The target is a phosphopantetheine binding protein from Burkholderiaceae, or possibly one domain of it. The site is a helical stretch and the loop after it, where exposed hydrophobic side chains sit among acidic ones. All structures here are computed, as is every verdict on whether a swap strengthens binding, weakens it or leaves it alone.

Target sequence: MTTQTAAPDSNAVQQADRASVTTDDILGMINTWMRERKLAQPSDLNTTFSEAGFDSLDSVELSFFLQDQFGVEIDETVLYNYPTFAALVDYVKARL

Starting minibinder, 92 residues: SESEIRYQRVKHNMEALYNSVSNPEAKALIEAQADEWAFELQIDYDVVDALGISDEEKEERRAAIRAGHLGPMSADLEALFRQVRAIEAAAQ

Predicted structure:
Amino acid sequence: MTTQTAAPDSNAVQQADRASVTTDDILGMINTWMRERKLAQPSDLNTTFSEAGFDSLDSVELSFFLQDQFGVEIDETVLYNYPTFAALVDYVKARL
Amino acid sequence: SESEIRYQRVKHNMEALYNSVSNPEAKALIEAQADEWAFELQIDYDVVDALGISDEEKEERRAAIRAGHLGPMSADLEALFRQVRAIEAAAQ
Repeated sequence: MTTQTAAPDSNAVQQADRASVTTDDILGMINTWMRERKLAQPSDLNTTFSEAGFDSLDSVELSFFLQDQFGVEIDETVLYNYPTFAALVDYVKARL
Repeated sequence: SESEIRYQRVKHNMEALYNSVSNPEAKALIEAQADEWAFELQIDYDVVDALGISDEEKEERRAAIRAGHLGPMSADLEALFRQVRAIEAAAQ
């Protein structure tokens, strides 16, 4: 039985990185971002950003962070339209 | 091009940040950062404008200048958010 190792093929790494990004990976980056900014960690993915204590500045900053990390188009209205952590993570995943 | 799309995104993000705060001190810091970016780009553009090359080559060089500024602009925006956040926290 051959175990799959992390491929050393440098030419495929960036495309594979985008394709291999999971919803858990995205959520983990959001949680790290929130911890660094002393925002309350959500206990439940159905927590809204408002319930987590986000103001408009937090929402704008998170959208910038996600755009920078994943190259996904996100403006400040996205968090209004997808107002839970689960919904936002799914939004980002679908646009990778 | 991808770098041009990213450049316009950074400019749009600054507008979004400006519109997300009401504190005049925070707005002034955001405006000052945007003015500094414009000034720094113009310095580099002036060098290109003085070259004896075609208009098409000048635009290629200008696009490359904008692409090279994206990293520093991203770092500046992150630092600006921290400054704005500190101003907002002090106002509460």

The site runs mainly from S56 to E76 of the target. Below, target residues are always identified as such, and all others are the binder's. Each candidate is built on the running best and compared with it. At first that is the starting design, which has no reliable predicted pose.

The first candidate carries F81H in helix 3, where the phenylalanine has no contacts that can be trusted. It is predicted to bind more weakly and is dropped. Its placement is also uncertain, so there is no structural explanation.

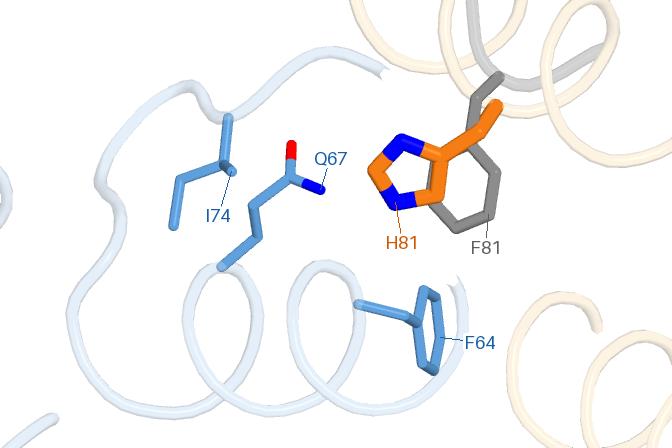
F81H near target F64, Q67 and I74, with the old binder laid onto the new pose (old side chain gray, new one orange, target residues blue). In every panel, a dashed line is a polar contact in that particular model; a bond that most other predictions lack is treated as absent in the text.

N13F replaces a helix 1 asparagine, likewise without assignable partners. This candidate is predicted to bind more tightly and becomes the running best. A definite pose appears, with F13 against target S63, F64, Q67 and D75. The ring probably supplies a broad nonpolar anchor that a small amide cannot.

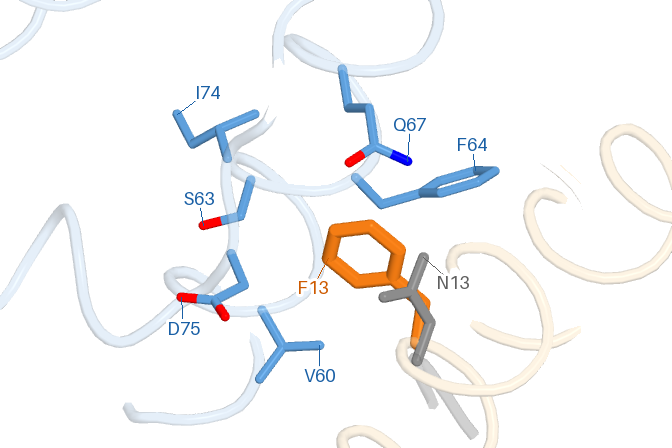
N13F among target S63, F64, Q67 and D75.

F13R exchanges that ring, and its four target neighbours, for whatever an arginine can reach. Predicted binding is far weaker, and the pose becomes unclear. Even with target D75 nearby, the spot seems to need nonpolar packing more than positive charge.

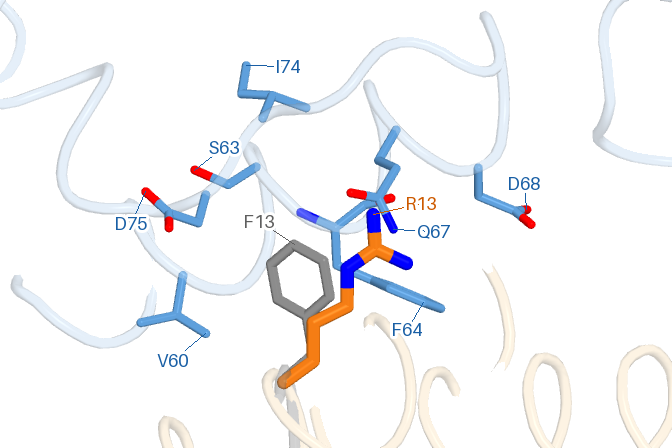
F13R laid onto the earlier pose, near target F64, Q67 and D75.

R6K changes a helix 1 arginine that has no consistent target partner. Predicted binding is about the same, so R6 stays. Lysine finds no regular partner either and keeps the charge, which probably explains the indifference.

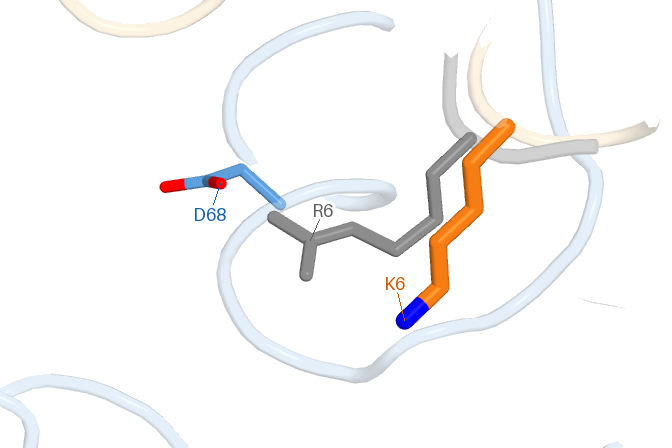
R6K with target D68.

The next candidate pairs A16L in helix 1 with F81R. A16 rests on target V60, while F81 covers target L57, V60, E61 and F64. The pair is predicted to bind more weakly. In a shifted pose, L16 touches target V60 and E76, and R81 forms a salt bridge with target E61 but approaches the target's positive R37. Hydrogen bonds from R9 to target Q67 and from H12 to target E76 disappear. Losing the ring is a plausible cause, though the swaps cannot be separated.

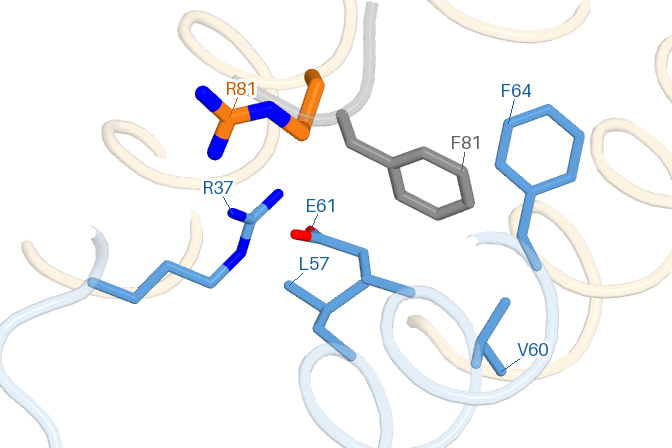
F81R among target R37, L57, V60, E61 and F64.

A16N alone puts an amide where alanine meets target V60. This one is predicted to bind far more weakly and cannot be placed reliably. A larger, polar group probably fits poorly against valine, whose side chain offers no hydrogen bonds.

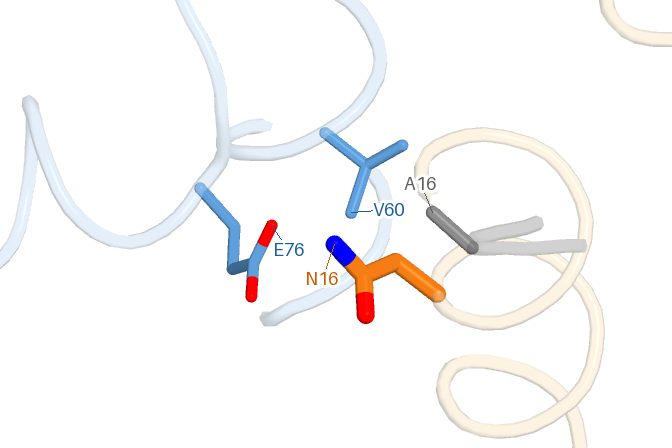
A16N beside target V60 and E76.

A16H with F81R again alters both the contact with target V60 and the ring over the hydrophobic patch. The prediction is far weaker binding, without a dependable pose. Only position 16 differs from the earlier pair, suggesting that it tolerates polar histidine less well than leucine.

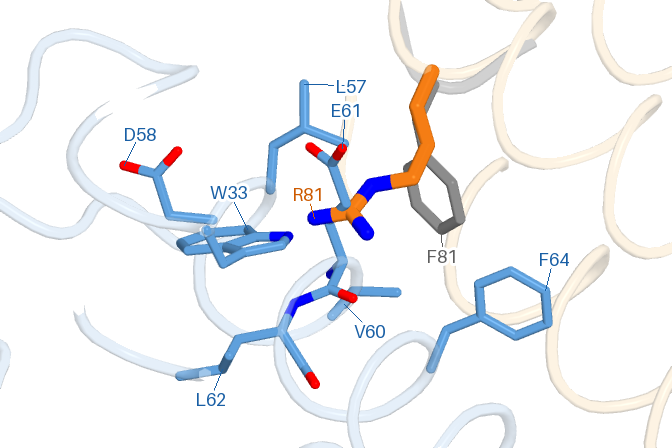
F81R laid onto the earlier pose, near target L57, V60, E61 and F64.

F13H and L17F come together in helix 1, changing the ring beside target F64 and a leucine that grazes target L57 and V60. Modelled binding weakens greatly, and no clear pose remains. Histidine's polarity or the extra bulk at 17 could be responsible.

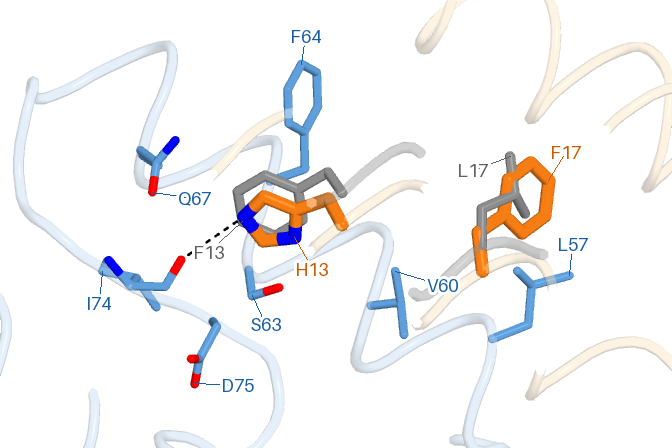
F13H and L17F with target L57, V60, F64, Q67 and D75.

F13K puts lysine in place of the ring lying against target S63, F64, Q67 and D75. It is predicted to bind far more weakly, with uncertain placement. As with arginine, a flexible charged chain seems a poor substitute for a flat hydrophobic face.

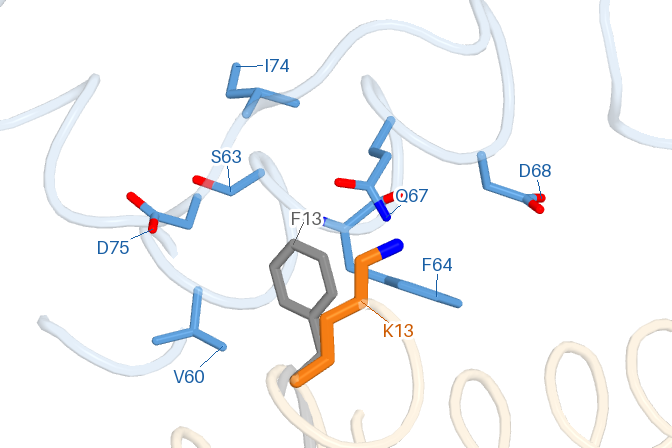
F13K laid onto the earlier pose, near target S63, F64, Q67 and D75.

R85I removes a helix 3 arginine that touches target L57 and forms salt bridges with target D55, D58 and E61. Predicted binding hardly changes, and the running best keeps R85. The variant docks differently, however, with I85 against target Q67 and D75, so the tie does not show that those bridges are dispensable in the original pose.

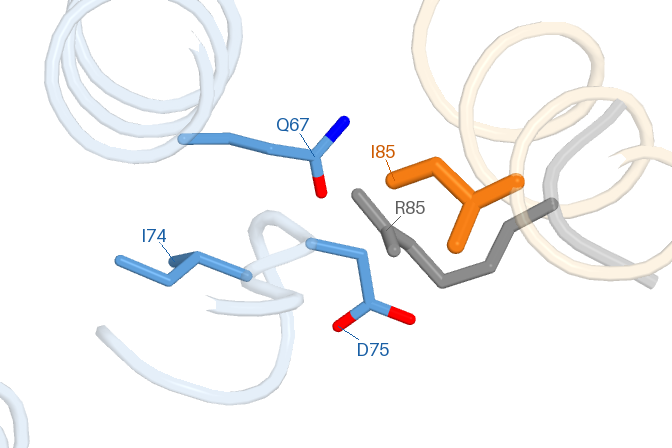
R85I near target Q67, I74 and D75, with the old binder laid onto the new pose.

F81I substitutes a branched side chain for the ring spanning target L57, V60, E61 and F64. Much weaker binding is predicted, and the pose is no longer reliable. Hydrophobicity alone appears insufficient, perhaps because isoleucine lacks the ring's reach.

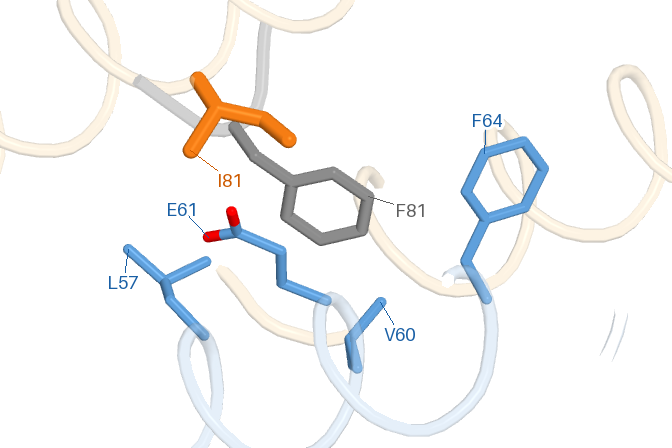
F81I with target L57, V60, E61 and F64.

Another candidate combines I5R in helix 1 with E78G in helix 3. I5 only brushes target E73, and E78 only brushes target F64. It is predicted to bind far more tightly, and both swaps join N13F in the running best. R5 makes a salt bridge with target E73, while G78 remains marginal. V84 picks up target L57, and R85 moves its packing from there to target R37. The new charge pair may help, as may removing a glutamate near an acidic surface, but neither swap is tested alone.

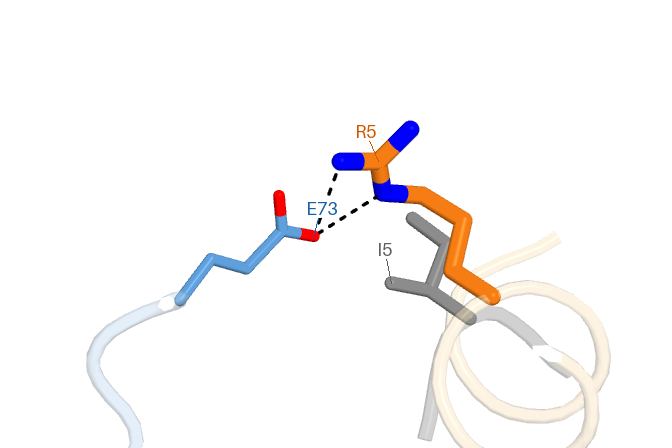
I5R beside target E73.

R85H replaces the arginine that now pairs with target D58 and E61 while lying against the like-charged target R37. Predicted binding falls steeply, leaving no trustworthy pose. Shorter and mostly neutral, histidine probably cannot maintain the bridges. Together with the different docking of R85I, this suggests that arginine helps hold this particular orientation.

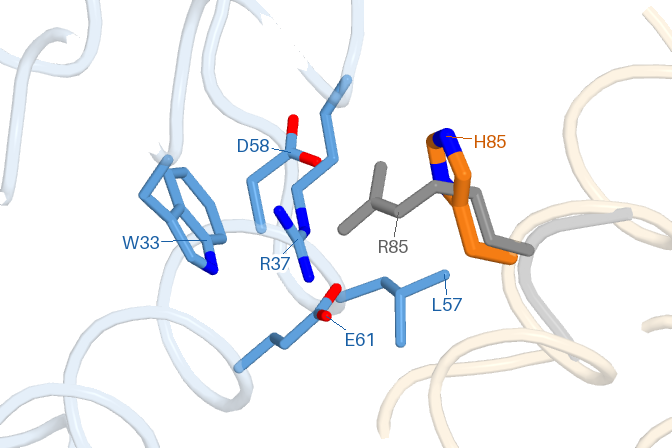
R85H laid onto the earlier pose, near target R37, D58 and E61.

L17G strips away the leucine at the edge of target L57 and V60. This candidate is predicted to bind more weakly. Position 17 stays peripheral, V21 and R85 take over from V84 on target L57, and R85 regains its bridge to target D55. Those contacts do not explain the loss, but glycine may destabilize helix 1.

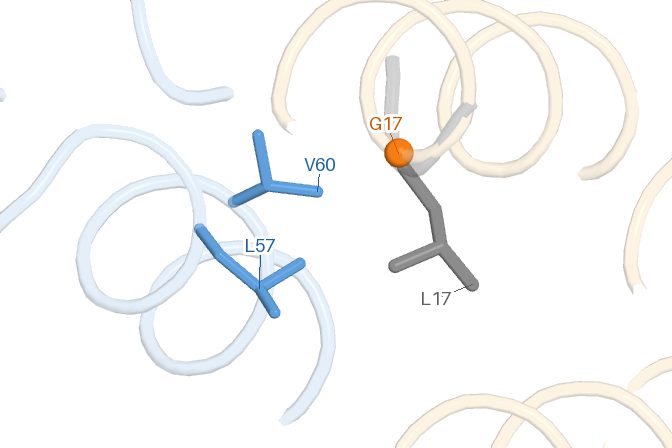
L17G near target L57 and V60.

S20F enlarges a helix 1 serine that sits against target S56 and L57. Binding is expected to be far weaker. F20 meets target S56 and V60, and among other rearrangements R9 loses its hydrogen bond to the backbone of target I74. The ring may be too bulky for the helix to stay seated as before.

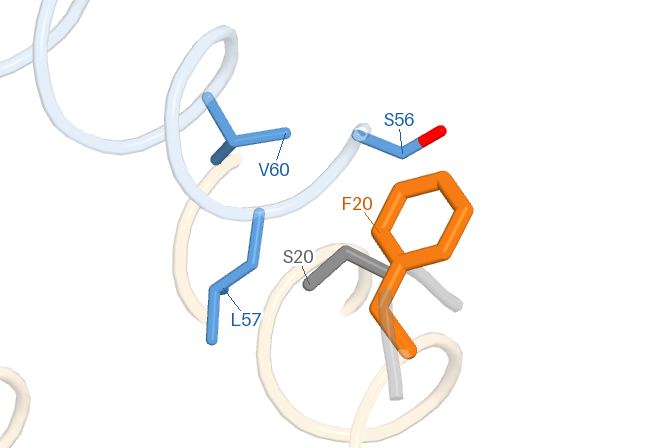
S20F with target S56, L57 and V60.

F13N returns the starting asparagine to the position touching target S63, F64, Q67 and D75. The result is predicted to bind far more weakly. Of those partners N13 keeps only target F64, and R9 again loses its bond to target I74. The anchor apparently still matters with R5 and G78 present.

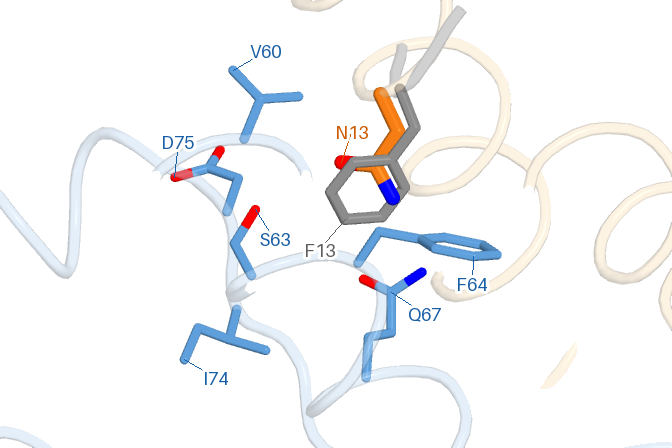
F13N among target S63, F64, Q67 and D75.

R9N shortens a helix 1 residue that hydrogen bonds to target Q67 and the target I74 backbone and forms a salt bridge with target D75. It is predicted to bind far more tightly and becomes the running best. N9 keeps both hydrogen bonds and rests against target D75 without the bridge. E2 gains a salt bridge to target R18, R5 adds packing against target E73, and the R6 backbone bonds to target Q67, although H12 loses its hydrogen bond to target E76. The compact amide may let the start of helix 1 settle closer.

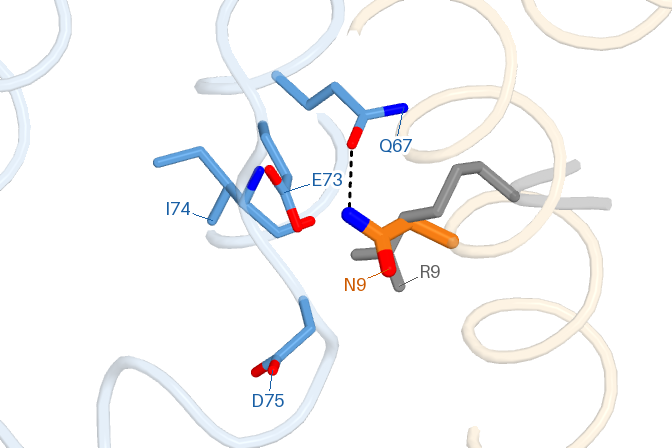
R9N with target Q67, E73, I74 and D75.

The best design overall carries I5R, R9N, N13F and E78G, and is predicted to bind far more tightly than the start, with a well-defined modelled interface.

Its sequence: SESERRYQNVKHFMEALYNSVSNPEAKALIEAQADEWAFELQIDYDVVDALGISDEEKEERRAAIRAGHLGPMSADLGALFRQVRAIEAAAQ

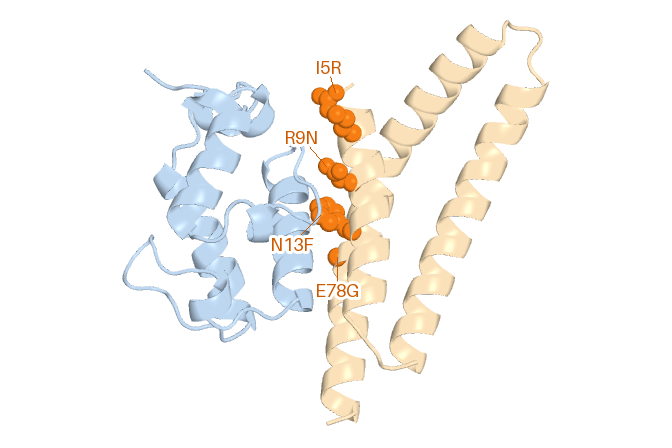
The final complex, with the target pale blue, the binder pale orange and side chains that differ from the start as orange spheres.

For this target, the predictions favor two phenylalanine anchors: F13 beside target S63, F64 and Q67, and F81 across target L57, V60 and F64. Around them they favor a short hydrogen-bonding amide at 9, and arginine at 85 facing target D58 and E61. Arginine at 5, opposite target E73, is favored in combination with glycine at 78. Small side chains suit 16 and 20, and leucine is preferred to glycine at 17. The things to avoid are polar or charged replacements for either anchor, isoleucine at 81, histidine at 85, polar groups at 16 and a bulky ring at 20.